Single-residue edits to a minibinder against a sugar-phosphate isomerase

The starting design was a 66-residue minibinder that lay with its second and third helices against an RpiB/LacA/LacB family sugar-phosphate isomerase from Gammaproteobacteria. All structures and binding effects described here are model predictions, and experiments might show something different.

Target sequence: MKIALMMENSQADKNAVVLEQLNTVALPLNHDVHNVGMSDSNDHHLTYIHLGIMASILLNSKAVDFVVAGCGTGQGAMMSLNVHPGVVCGYCLEPSDAFLFNQINNGNALALAFAKGYGWGAELNVRYIFEKAFSGYSW

Starting design: SEEERRKKELERIVERKVREMRESGMPPEQVEELKDILERIFGIAINYNVSVEEVDEEFQKYIKRR

Computed backbone of the complex, before any changes:
Amino acid sequence: MKIALMMENSQADKNAVVLEQLNTVALPLNHDVHNVGMSDSNDHHLTYIHLGIMASILLNSKAVDFVVAGCGTGQGAMMSLNVHPGVVCGYCLEPSDAFLFNQINNGNALALAFAKGYGWGAELNVRYIFEKAFSGYSW
Amino acid sequence: SEEERRKKELERIVERKVREMRESGMPPEQVEELKDILERIFGIAINYNVSVEEVDEEFQKYIKRR
């Protein structure tokens, strides 16, 4: 599976930690991970609206299979992705959201909250979200 | 280096698309906004050997749809 990580400008400083968690889960499962969004505090030009445009093009062209996006609350990212044809984005705050979304809705994107509830241990919550999203486990 | 070759290829493709957008009469501020997007989506295509033509086709659909 080809997975794109797309963090928006306001959360760019968290990209390294999030990418590390995604790689920790995805690489042993032979998924490819691509950072497409903002990479650090110096790479902060694009908003969650632009993430929607990129996600729709990359998903519909089959250049990637799945998109992980987000913003401070996750709401802007979810809405901006879902306005585009061919994008089915689930709002995800905890691991069970990711599991159920994949089992029930079979979507191609997740929108995470990288400020709301992001505190001590948040990288562990993010890792468990990715485990439930990408493990390939089905009912 | 292989990395330099891919960077030059990306620059050529993006410059061509930007020129096409300007020649079509697109406002300059919109061209600059879309340039950054083009760099990222075509960067994926070149760096991971996926179809540049497929990505371009979807970009053209977006332009027509907006």
């Amino acid at each position: 599976m080809k997975i794109a990580l797309m963090m928006e400008n306001s959360q760019a400083d968290k990209n390294a930690v999030v990418l590390e968690q995604l790689n920790t889960v995805a690489l042993p499962l032979n998924h490819d991970v691509h950072n497409v969004g903002m990479s650090d505090s110096n790479d902060h030009h694009l908003t969650y609206i632009h993430l929607g445009i990129m996600a729709s093009i990359l998903l519909n062209s089959k250049a990637v299979d799945f998109v992980v996006a987000g913003c401070g609350t996750g709401q802007g990212a979810m809405m901006s992705l879902n306005v585009h044809p061919g994008v089915v984005c689930g709002y995800c705050l905890e691991p069970s959201d990711a599991f159920l979304f994949n089992q029930i809705n079979n979507g191609n994107a997740l929108a995470l909250a990288f400020a709301k509830g992001y505190g001590w241990g948040a990288e562990l919550n993010v890792r468990y979200i990715f485990e439930k999203a990408f493990s390939g486990y089905s009912w | 280096s292989e990395e330099e070759r891919r960077k030059k290829e990306l620059e050529r493709i993006v410059e061509r698309k930007v020129r096409e957008m300007r020649e079509s009469g697109m406002p300059p501020e919109q061209v600059e906004e879309l340039k950054d997007i083009l760099e990222r989506i075509f960067g994926i295509a070149i760096n991971y050997n996926v179809s540049v033509e497929e990505v371009d086709e979807e970009f053209q659909k977006y332009i027509k749809r907006r």

The binder covered a target helix and the loops and strand beside it. Along binder helix 2, E33, I37, I41 and I44 followed a track from target H50 through I53, M54, I57 and L58 to V36 and H34. Binder D36 and R40 faced the target loop carrying D43 and L46, while binder Y48 reached target H34. V50, in the binder's connecting loop, touched target A63. From helix 3, E58, F59 and Y62 lined target I53, I57, N60 and S61.

The first variant, R40→Y in binder helix 2, was predicted to be harmful. Arginine had formed a salt bridge with target D43 and hydrogen bonds to the backbone of V36 and G37, while lying against V36, L46 and M54. Tyrosine touched target M38, H45, L46 and M54 and hydrogen-bonded to D43, but the backbone bonds disappeared, as did the contact of binder D36 with target L46. A neutral ring was probably a poor substitute for a charged group able to donate hydrogen bonds in several directions.

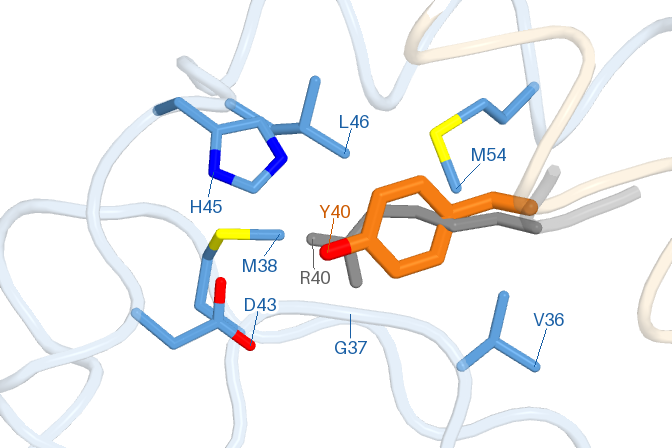
R40→Y near target V36, G37, D43, L46 and M54, with the old side chain in gray, the new one in orange and target residues in blue. In every panel, a dashed line is a polar contact in that particular model; the description keeps to bonds found in a majority of the models.

D36→W, a turn earlier on the same helix, was predicted to be harmless, with no clear gain, and was not kept. Aspartate had rested against target L46, and tryptophan reached H45 as well. Covering more of this loop apparently added little.

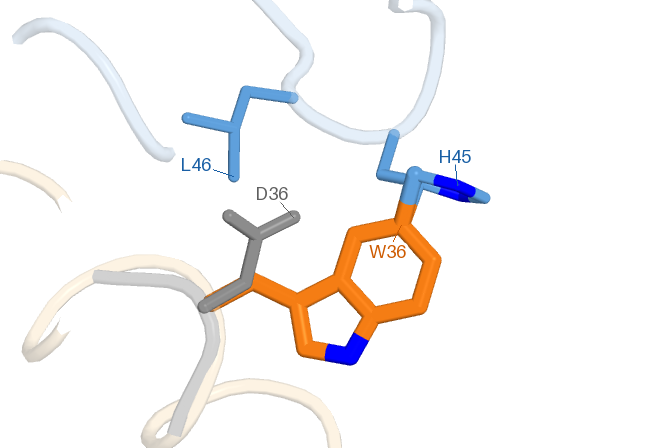
D36→W beside target H45 and L46.

In helix 3, V55→N was predicted to be very harmful. Valine had only grazed target I57, S61 and A63, whereas asparagine made a hydrogen bond to S61. The contacts alone do not explain so large a loss. One possibility is that the polar amide was costly to shield from water, or disturbed the packing between the binder's own helices.

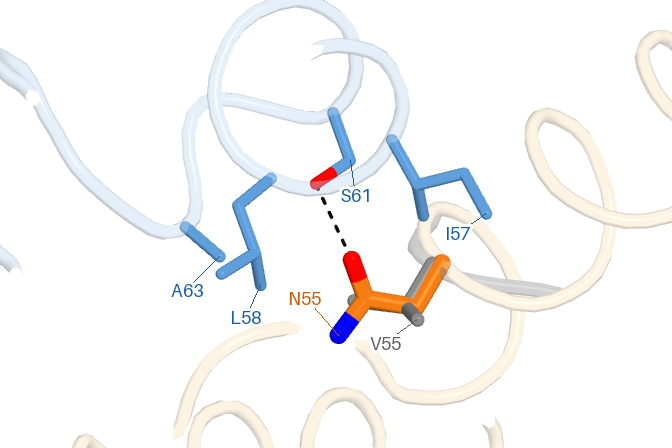
V55→N among target I57, L58, S61 and A63.

The prediction for E58→H, also in helix 3, was a harmful one. Both side chains lay against target I57, N60 and S61, and histidine added a hydrogen bond to the N60 backbone. With no contact lost, the cause was unclear, although glutamate's charge or its greater preference for helices may have mattered.

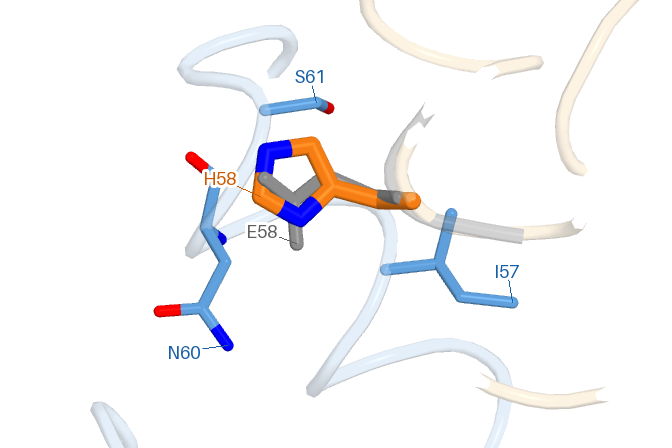
E58→H against target I57, N60 and S61.

R40→P was predicted to be harmful. Proline still touched target L46 and M54 but offered neither the salt bridge nor the backbone hydrogen bonds, and the binder shifted. Binder I41 gained target I53 and binder I44 gained target M54 and I57, while binder E33 and D36 parted from target H50 and L46, respectively. Proline may have strained helix 2, but the loss it shared with tyrosine was arginine's polar hold on the target loop.

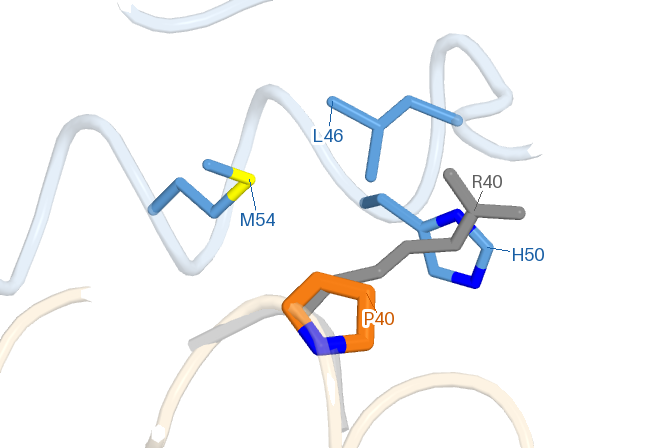
R40→P near target L46, H50 and M54, with the old binder laid onto the new pose.

Y62→W, toward the end of helix 3, was predicted to be helpful, and this variant became the best design so far. Both rings contacted target I53, so no new partner accounted for the gain. The broader indole may have covered that hydrophobic side chain more fully.

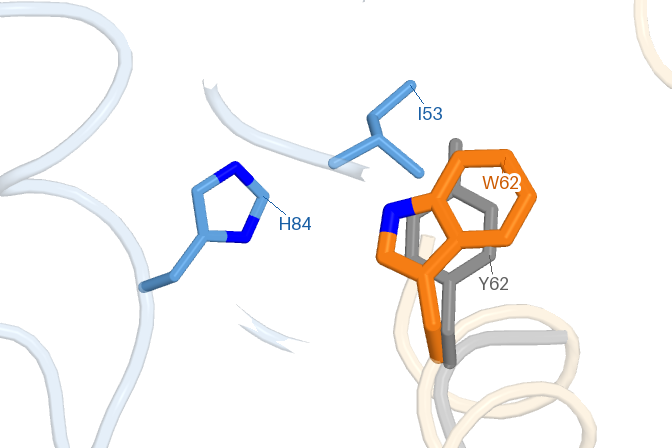
Y62→W with target I53 and H84.

On the W62 background, I44→V in helix 2 was predicted to be harmless but no improvement, so isoleucine stayed. Valine retained the contacts with target H34, V36 and L58, and binder V55 came against target S61. The extra carbon of isoleucine appeared dispensable.

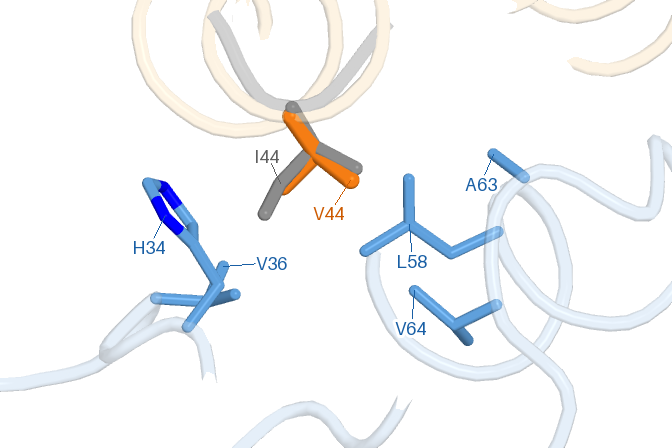
I44→V among target H34, V36, L58, A63 and V64.

The edit D36→F was predicted to be harmful. In the best design so far, aspartate touched target H45 and L46 and hydrogen-bonded to H45. Phenylalanine kept both neighbours but could not make the bond. That loss may explain the difference from the harmless tryptophan edit, which was made in a design where the bond was absent, although the ring and the background both differed between the two comparisons.

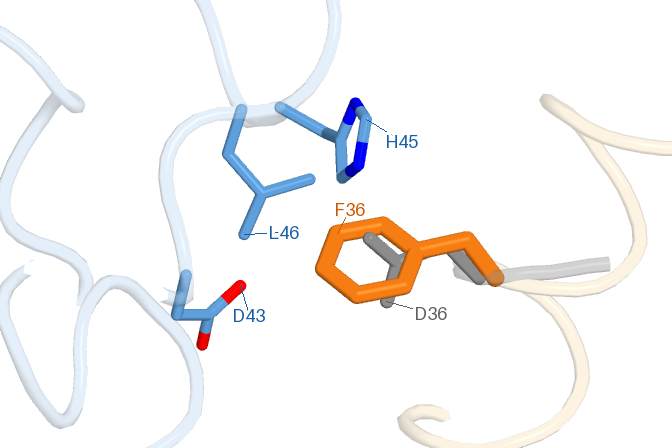
D36→F beside target D43, H45 and L46.

F59→L in helix 3 was predicted to be harmless, leaving the design about level, and was not adopted. Leucine met target I57 as phenylalanine had, while binder N47 lost a contact with target H34. A hydrophobic side chain seemed sufficient here, with or without a ring.

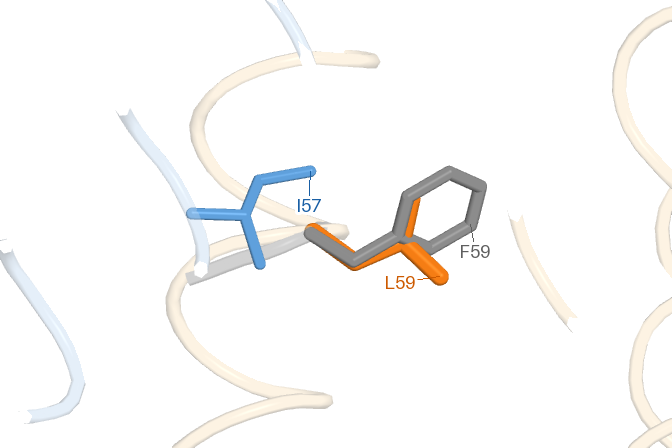
F59→L next to target I57.

Within helix 2, I41→Y was predicted to be severely harmful. Isoleucine had nestled against M54, I57 and L58 on the target helix. The variant could not be placed reliably on the target, so its contacts were unknown. A long, rigid ring with a polar tip probably did not fit this hydrophobic centre of the interface.

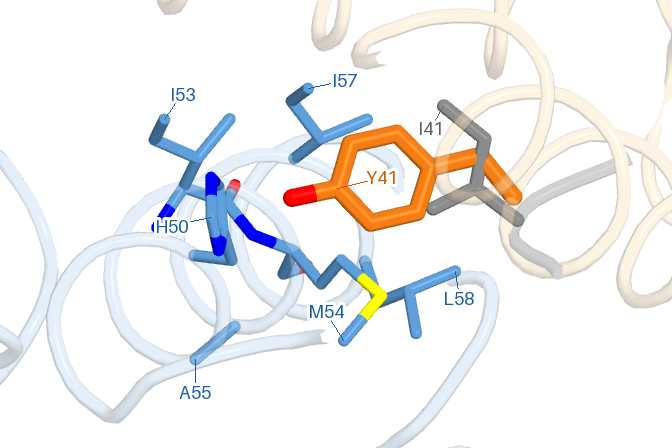
I41→Y near target I53, M54, I57 and L58, with the variant laid onto the earlier design's pose.

I44→A was predicted to be helpful and was carried forward with W62. Whereas isoleucine had touched target H34, V36 and L58, alanine touched only L58. Binder V55 gained a contact with target S61, and binder I37 lost one with target H50. The V55 contact had also appeared with valine at position 44, without benefit, so it was unlikely to be the whole explanation. Alanine may have let the helix settle more comfortably against the target, or stabilized the helix itself.

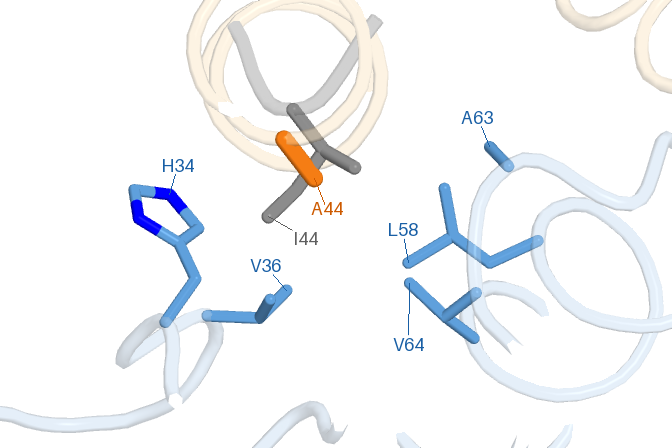
I44→A among target H34, V36, L58, A63 and V64.

At the end of helix 2, Y48→L was predicted to be harmless, without enough difference to be retained. In the best design so far, tyrosine lay against target K2, D32, H34 and V64 and hydrogen-bonded to the backbone of I3, D32, V33 and H34. Leucine kept only the K2 and H34 contacts. Binder N47 also lost its hydrogen bond to target H34, and binder V55 left target S61. New contacts from binder A44 to target H34 and from binder V50 to target K2 may have compensated in part.

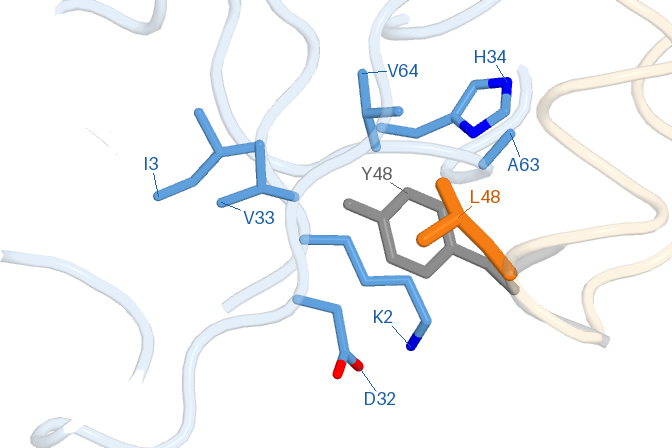
Y48→L beside target K2, I3, D32, V33, H34 and V64.

Y48→M was predicted to be harmless too, and with no clear advantage it left tyrosine in place. Methionine stretched along target K2, D32, V33 and H34 without tyrosine's hydrogen bonds, and binder A44 and V50 gained the same contacts as with leucine. Together, the two variants suggested that nonpolar cover of these strands served about as well as the hydrogen-bonded ring.

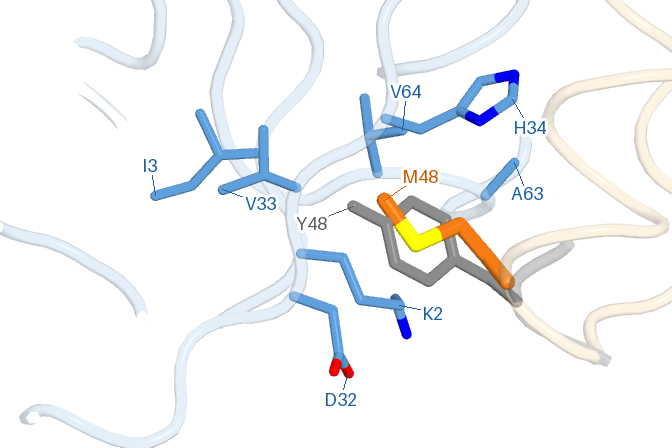
Y48→M beside target K2, I3, D32, V33, H34 and V64.

In the loop between helices 2 and 3, V50→S was predicted to be helpful, and it joined A44 and W62 in the best design so far. Valine had simply touched target A63. Serine preserved that contact and added hydrogen bonds to target K2 and the A63 backbone, while binder E54 came against target S61. A small hydroxyl side chain plausibly suited this edge of the site, where a lysine and a loop backbone offered polar partners that valine could not use.

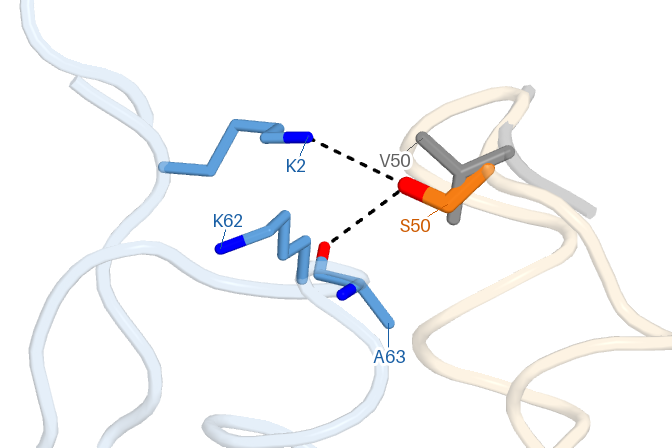
V50→S with target K2, K62 and A63.

The variant carrying I41→W was predicted to be very harmful to binding. Isoleucine had sat against target M54, I57 and L58, but with tryptophan no dependable arrangement of the complex emerged. Since tyrosine had behaved the same way, the likeliest reading was that this position had no room for a large aromatic side chain.

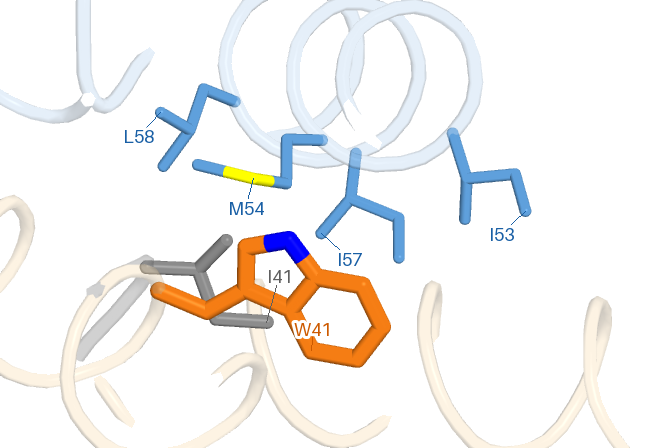
I41→W near target I53, M54, I57 and L58.

K35→R in helix 2 was predicted to be harmless, changing little, and was set aside. Neither side chain made a lasting contact with the target, and the positive charge was conserved. Binder E33 lost its close packing against target H50 at no evident cost.

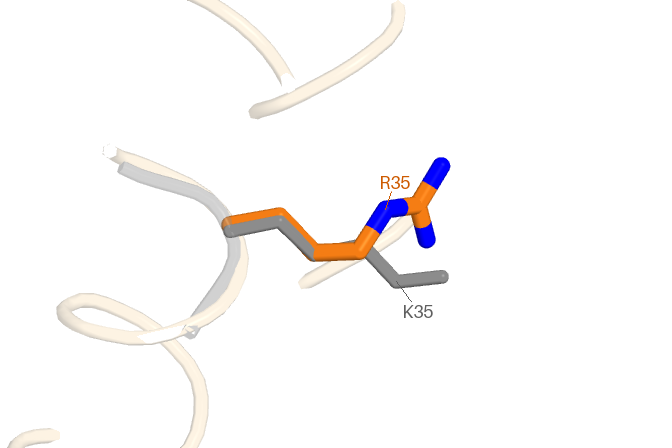
K35→R, with no target residue close enough to be drawn.

For N49→D in the binder loop, the predicted effect was harmless and essentially neutral, so asparagine remained. Neither residue engaged the target consistently, which probably explains why an added negative charge made so little difference.

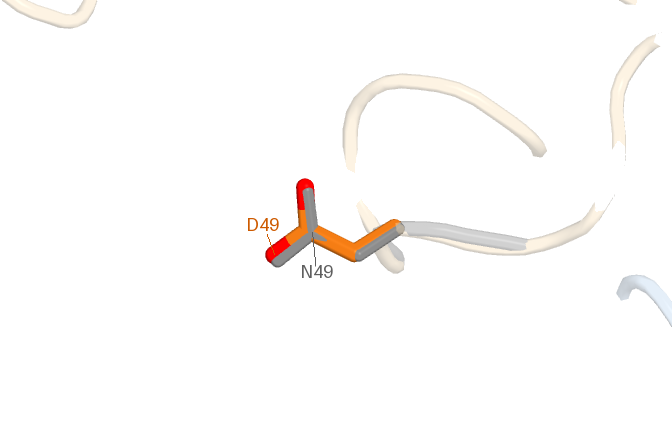
N49→D, with no target residue near enough to appear.

A44→K was predicted to be strongly harmful and was not kept. Lysine gave up alanine's contact with target L58, reaching instead to H34 and V36 and hydrogen-bonding to the N35 backbone. Binder N47 lost both its hydrogen bond and its packing with target H34, and binder Y48 lost target K2. The long, charged side chain probably disrupted its neighbours in a space where isoleucine and valine had been tolerated and alanine preferred.

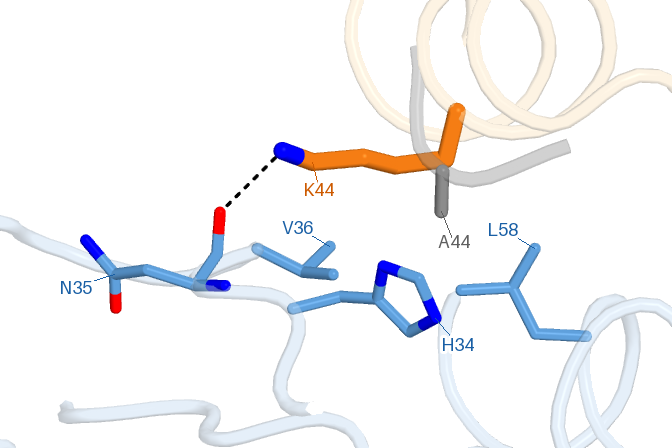
A44→K among target H34, N35, V36 and L58.

The best design overall combined Y62→W, I44→A and V50→S. It was predicted to be far better than the starting design, and its interface was modelled with confidence.

Final design: SEEERRKKELERIVERKVREMRESGMPPEQVEELKDILERIFGAAINYNSSVEEVDEEFQKWIKRR

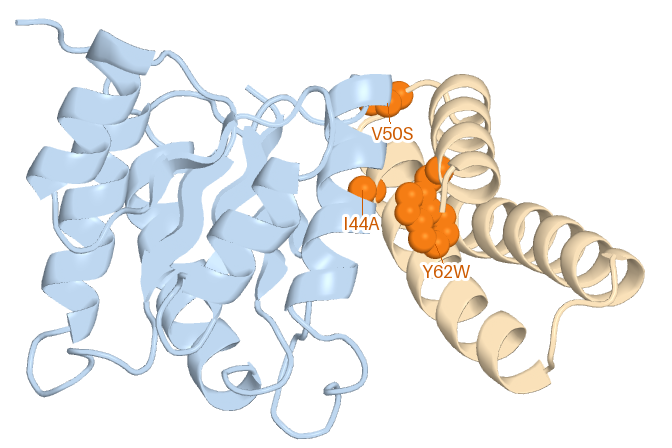
The whole final complex, with the target in pale blue, the binder in pale orange and the side chains changed by I44→A, V50→S and Y62→W as orange spheres.

Against this target, the predictions favored a closely fitted hydrophobic centre with polar anchors on either side. At the centre, binder I41 met target M54, I57 and L58, flanked by binder I37 and by position 44, where alanine did best. On one side, R40 held target D43 and the backbone of V36 and G37. On the other, binder S50 bonded to target K2 and the A63 backbone. Helix 3 did better with valine than asparagine at 55, glutamate than histidine at 58, and tryptophan than tyrosine at 62, over target I53. There was more freedom at binder position 48, which accepted tyrosine, leucine or methionine, and at 59, which accepted phenylalanine or leucine. Binder E33, I37, N47 and E54 also touched the target, but their contributions were not tested.

The predictions argued against large aromatic residues at binder position 41, lysine at 44 and a polar amide at 55, and less strongly against giving up R40 or placing phenylalanine at 36. New hydrogen bonds accompanied harmful edits at 44, 55 and 58, while the helpful alanine edit shed contacts, so the predictions appeared to favor side chains whose size and polarity matched their surroundings over those that merely added interactions.